Substitutions in a minibinder against a flavodoxin-like protein

The site posed a problem of mixed chemistry: a binder had to meet many acidic side chains while also covering exposed methionine, isoleucine and tyrosine. The target was a flavodoxin-like domain-containing protein from Lactobacillaceae, and the binder was an 82-residue helical design. All structures and outcomes here were computed, and none was tested experimentally.

Target sequence: MKILITYTSMTGRNEKIAKYLADYLEKNDADVALEQIIDTDAYELSEYDAVIVDTYTYNDGEVPEEAQDFYEDLADVDLERTKFTVLGSSSKGHIHFGRAVDYFTMRLNSSNGEQVADSVKIDQDPDEDDLKRVRTLGDYVMKSLK

Starting binder: NERARRRRRKRRNKMYLRVAKVLGEDEAEVLQYLLQKYEGDQKAAFAELEKYMKENAEKFKEVLEKDEKDKKEDEAEDAAEQ

At the start, the binder's first helix set R6, R9, K14 and K21 against target D73, D69, D39 and E15, respectively. Its second helix lay along target M10, T11, Y58 and N59. Each step was made on the best design so far and compared with it.

Step 1. K21S + L31K made the predicted binding outlook much worse. K21, in the first helix, had formed a salt bridge with target E15, while L31, in the second, had no steady contact. The variant had no reliable pose. Serine could not supply the charge pairing, but the lysine replacing a hydrophobic residue may also have mattered. Neither was kept.

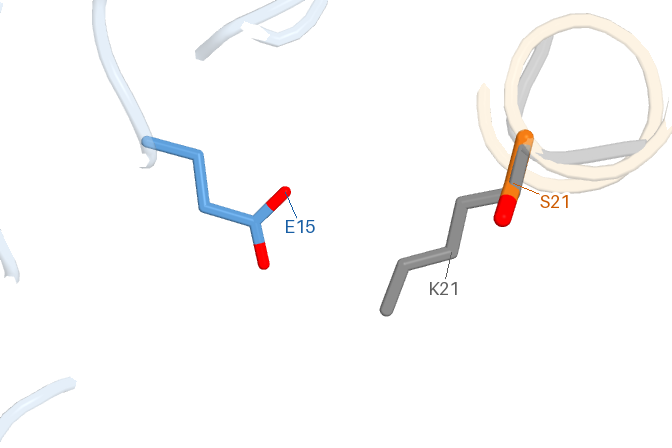
K21S near target E15, overlaid on the earlier pose, with the old side chain gray, the new one orange and target residues blue. Only one of the repeated predictions is pictured each time, with dashes for its possible hydrogen bonds; the text goes by what most predictions agree on, which may be fewer bonds.

Step 2. With R9Y + K10L, predicted binding deteriorated sharply. In the first helix, R9 had paired with target D69 and K10 had rested against target I38. No convincing pose remained. Removing positive charge opposite an acidic surface was a plausible cause, and the pair was dropped.

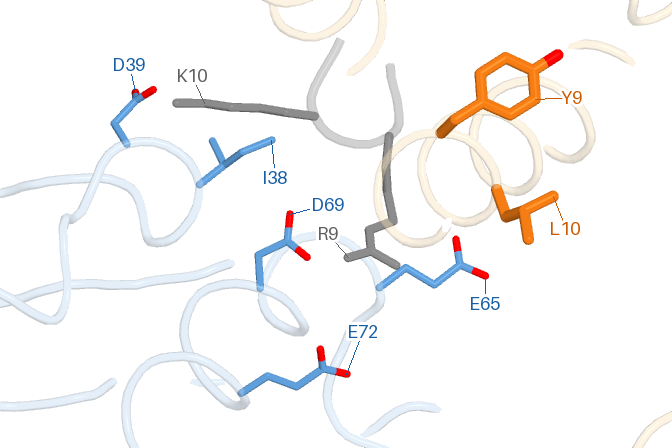
R9Y + K10L with target I38, D39, E65, D69 and E72.

Step 3. For K14L + Q36E, the computed binding was much weaker. Binder K14 had both touched target I38 and paired with D39, and binder Q36 had lain against target Y58 and N59. The variant could not be placed confidently and was discarded. Both substitutions made the binder more negative, which probably suited this site poorly.

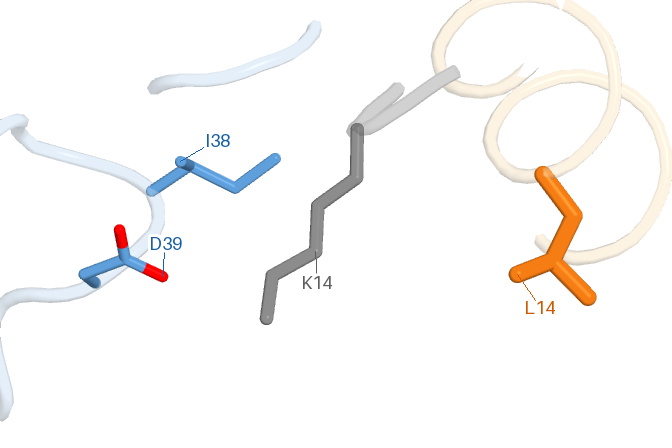
K14L overlaid on the earlier pose, with target I38 and D39.

Step 4. The predicted change in binding for E39P was a large increase. E39, in the loop after the second helix, had sat close to the like charge of target D60. Proline made no steady contact, and binder N13 lost its packing on target E65. The gain may have come from relieving repulsion in this pose or from stiffening the loop. E39P was carried forward.

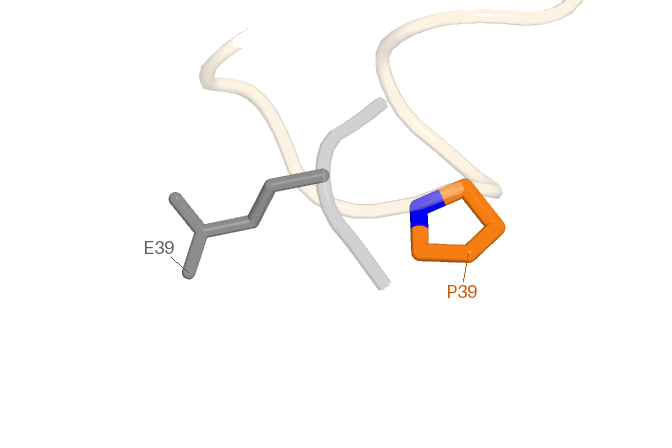
E39P, with the old binder overlaid on the new pose and no target residue near enough to draw.

Step 5. Modeling suggested that with A45M the binder lost much of its affinity. A45, in the third helix, had no steady contact with the target, and the methionine variant gave no trustworthy pose. The contacts did not explain the loss. Alanine stayed.

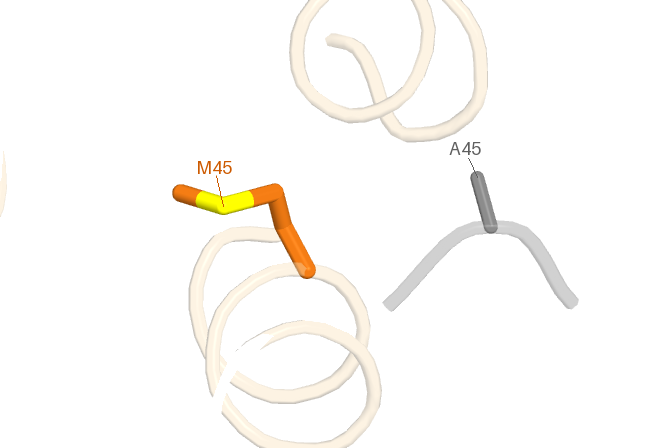
A45M overlaid on the earlier pose, with no target residue within drawing range.

Step 6. G24R + A28V rendered the binder far weaker in the prediction. G24, in the first helix, had made no steady contact, and A28, in the second, had only grazed target M10 and T11. No dependable pose emerged, so crowding by the larger side chains was only a guess. The pair was not kept.

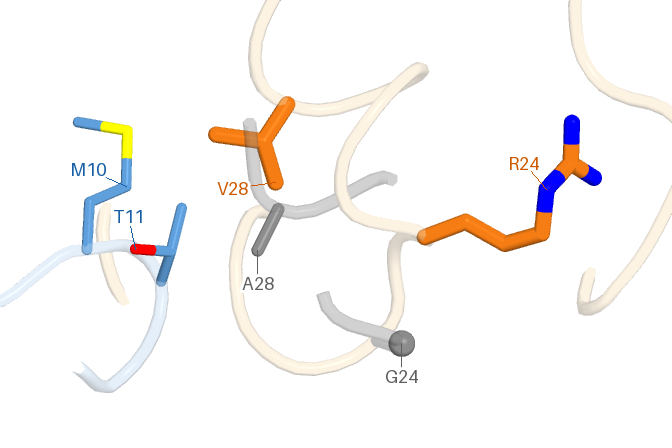
A28V + G24R with target M10 and T11.

Step 7. G24R + A45M made the predicted outlook much better. Neither position had held a steady contact before. Now R24 hydrogen-bonded to the backbone of target M10, lay against T11 and G12, and formed a salt bridge with E15, while M45 packed against target M10. The pose shifted: binder L31 reached target T11, and binder L35 and Y38 made backbone hydrogen bonds to target N59 and Y58. Binder R6 and R12 lost salt bridges to target D69 and E65, and binder L17 left target M10. Since A45M had fared badly alone, and G24R with A28V, the two probably supported the new pose together. Both were carried forward.

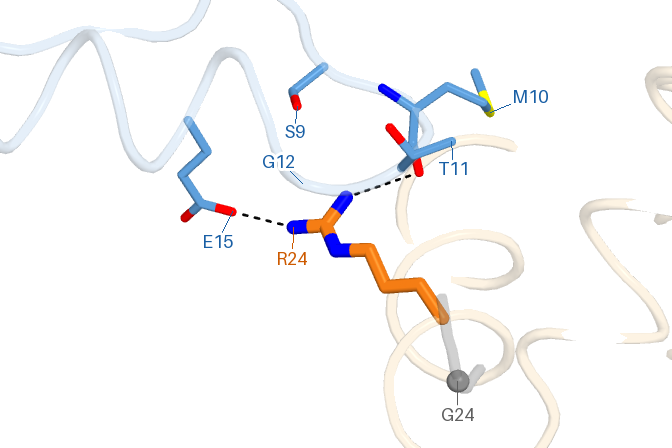
G24R with target S9, M10, T11, G12 and E15.

Step 8. With V19A + P39E, predicted binding improved. Position 19, in the first helix, had no steady contact before or after. The restored E39 kept the backbone hydrogen bond to target D60 that proline had made in the shifted pose, and added packing on target N59 and a hydrogen bond to H94. Glutamate apparently suited this arrangement better than the original one, although its share could not be separated from that of V19A. Both were kept.

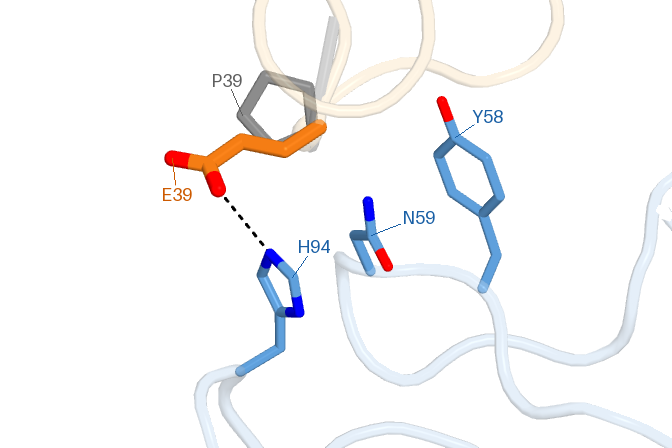
P39E with target Y58, N59 and H94.

Step 9. For K43Q, the computed binding was essentially unaltered. K43, in the third helix, had packed against target E65, and glutamine did the same while adding a hydrogen bond. Positive charge therefore seemed dispensable here. The best design so far kept K43.

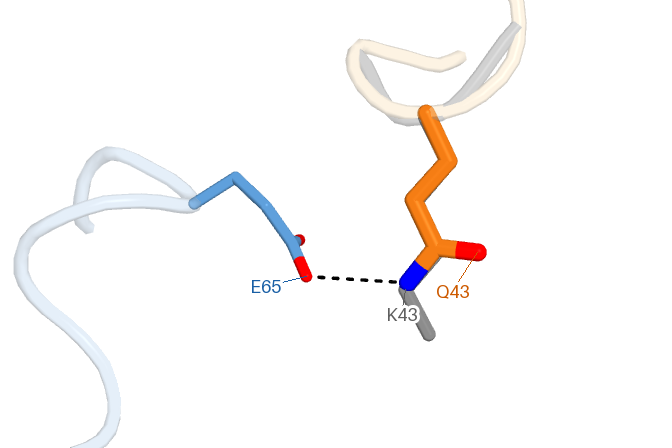
K43Q with target E65.

Step 10. The predicted change for K14E + L17I was a large decrease in binding. E14 still touched target I38, but a like charge now faced target D39 in place of the salt bridge. I17 kept leucine's contacts with target I38 and E66. Binder R6 gained salt bridges to target D69 and E72, while binder L31 left target M10 and binder L35 lost its bond to target N59. Charge reversal was the likelier cause, though it was not isolated. Neither was retained.

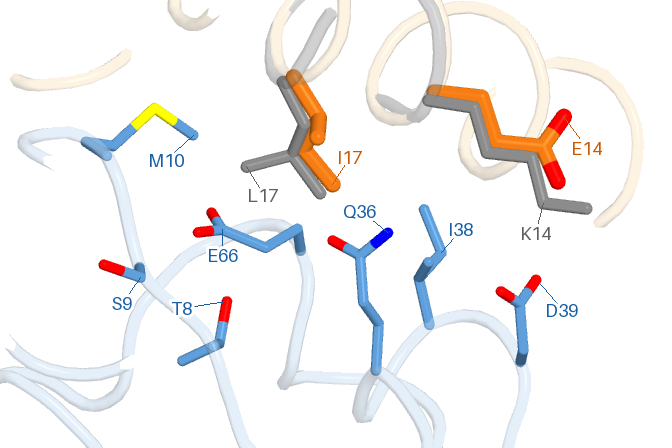
L17I + K14E with target T8, S9, M10, Q36, I38, D39 and E66.

Step 11. Modeling suggested a large loss of affinity upon A20K + R24L. K20, in the first helix, kept alanine's contact with target M10 and added a hydrogen bond to the S9 backbone. L24 touched only target T11, lacking the charge and donor groups with which arginine had held E15 and the M10 backbone. Binder L31 lost target M10 and T11, and binder Q42 traded its bond to target Y56 for contacts with V63 and P64. The new lysine bond apparently could not compensate, and the pair was dropped.

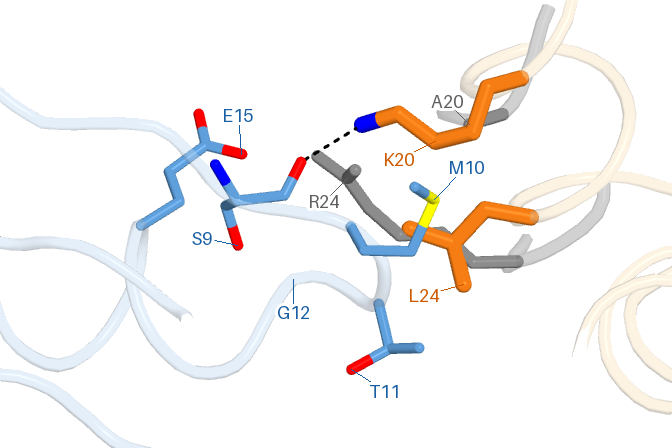
R24L + A20K with target S9, M10, T11, G12 and E15.

Step 12. L31Y + L35E left the binder much weaker in the model. Both leucines had packed against target M10, with L31 also on T11 and L35 bonded through the backbone to N59. Y31 merely brushed target M10 and T11, and E35 only T11. Binder R24 gained a bond to the target T11 backbone but lost E15. A bulky ring and a carboxylate seemed poor replacements for this aliphatic cover, so the leucines stayed.

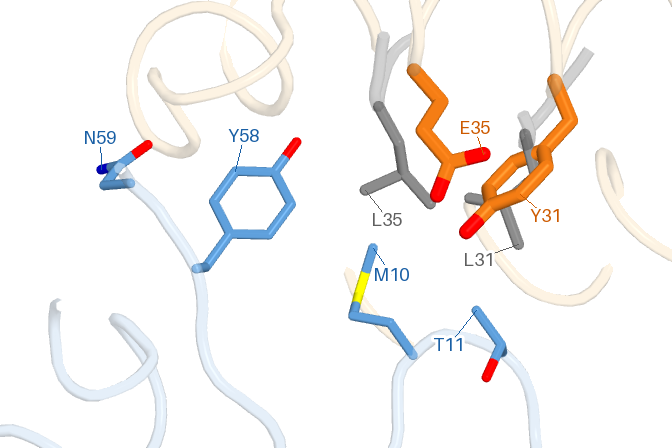
L35E + L31Y with target M10, T11, Y58 and N59.

Step 13. The predicted outlook for Q36S + D41S was about neutral. Binder Q36 had only skimmed target N59, and serine made no steady contact. Loop position 41 stayed in marginal contact with target Y58 and D60, while binder M45 gained packing on Y58. Both positions appeared peripheral in this pose, and neither substitution was adopted.

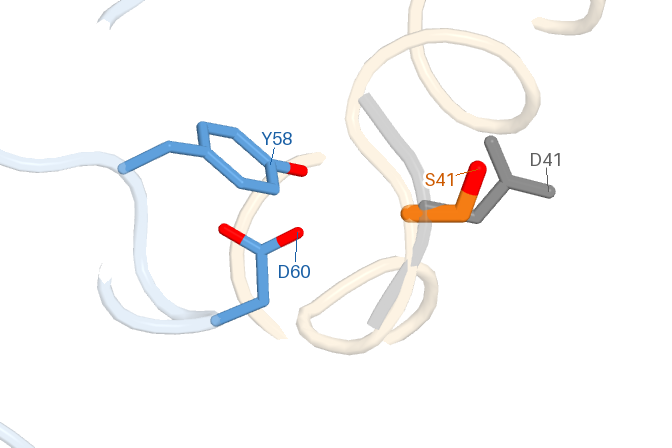
D41S with target Y58 and D60.

Step 14. With R24G + M45A, predicted binding fell steeply. The small residues lost every steady contact that arginine and methionine had made around target M10, and the pose moved. Binder L31 left target M10 and T11, and binder L35 lost its bond to target N59. Binder R6 regained target D69, and binder Y16 reached target M10 and E66. This reversal of step 7 supported the value of the pair, which stayed in place.

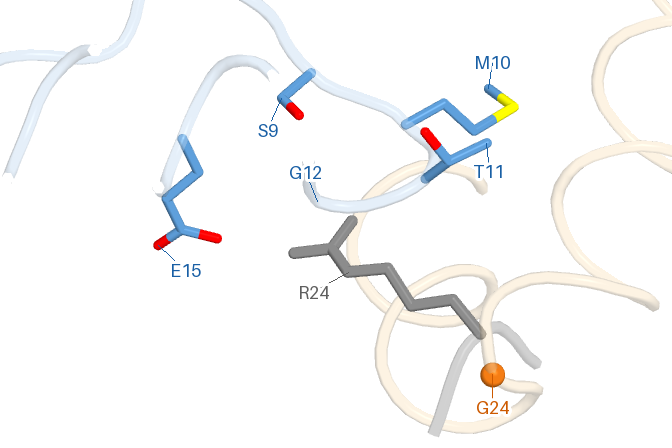
R24G with target S9, M10, T11, G12 and E15.

Step 15. For L31M + F46M, the computed binding was far weaker. M31 only grazed target M10, where leucine had covered M10 and T11. M46, in the third helix, kept target E65 but lost phenylalanine's contact with M10. Binder A20 also left target M10, and binder L35 and E39 lost their backbone bonds to target N59 and D60. The flexible methionines may have held this region less firmly. Both were discarded.

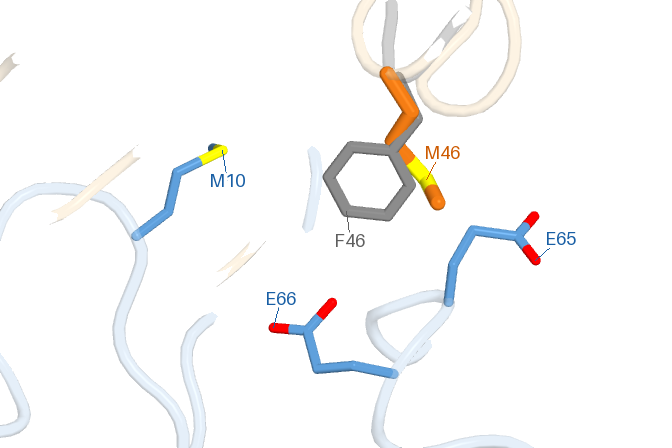
F46M with target M10, E65 and E66.

Step 16. R9K + F46L produced little predicted change in binding. K9 preserved the salt bridge with target D69 and also packed against it. L46 kept target E65 but lost M10, while binder E39 and M45 gained packing on target H94 and Y58. Losing the contact between position 46 and target M10 thus seemed tolerable, which cast suspicion on L31M in step 15 without isolating it. The pair was not adopted.

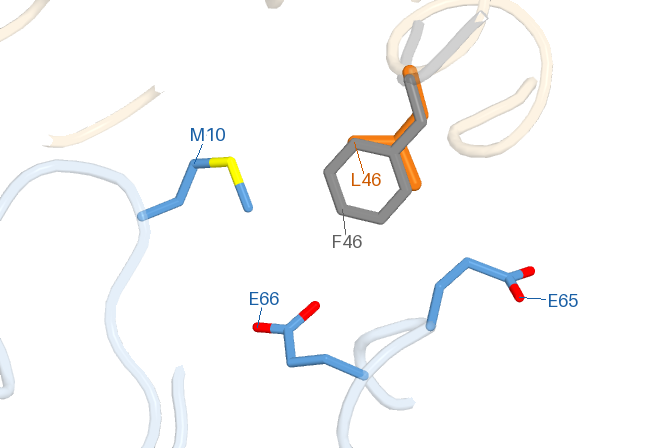
F46L with target M10, E65 and E66.

The best design overall came from step 8. It differed from the start by V19A + G24R + A45M, had a confidently modelled interface, and was predicted to bind far better.

Final binder: NERARRRRRKRRNKMYLRAAKVLREDEAEVLQYLLQKYEGDQKAMFAELEKYMKENAEKFKEVLEKDEKDKKEDEAEDAAEQ

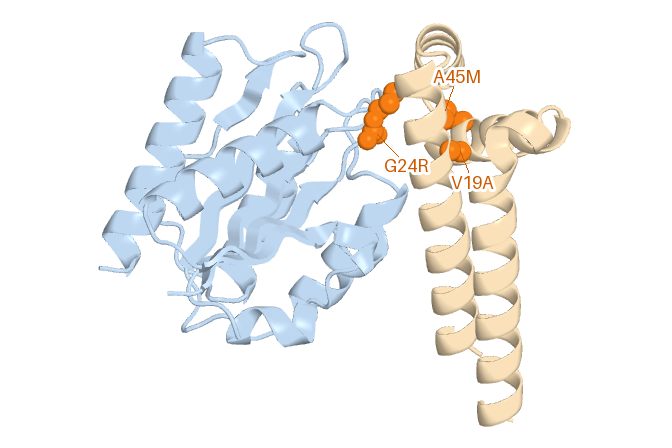
The final complex, with the target pale blue, the binder pale orange and side chains differing from the start as orange spheres.

The predictions favored a binder that surrounded target M10 with hydrophobic side chains: A20, L31, L35, M45 and either phenylalanine or leucine nearby at 46. They favored arginine at 24, reaching the target's M10 backbone and E15, when it came together with M45. Along the first helix, they favored positive residues facing target acids, with arginine or lysine at 9 and lysine at 14. Backbone hydrogen bonds from binder 35, 38 and 39 to target N59, Y58 and D60 completed the interface, with E39 suitable once it could reach target H94. Binder positions 36, 41 and 43 tolerated the neutral polar replacements tried. The predictions disfavored variants that put an acid opposite target D39, removed R24, or replaced the leucines at 31 and 35, although each of these changes came with a second substitution.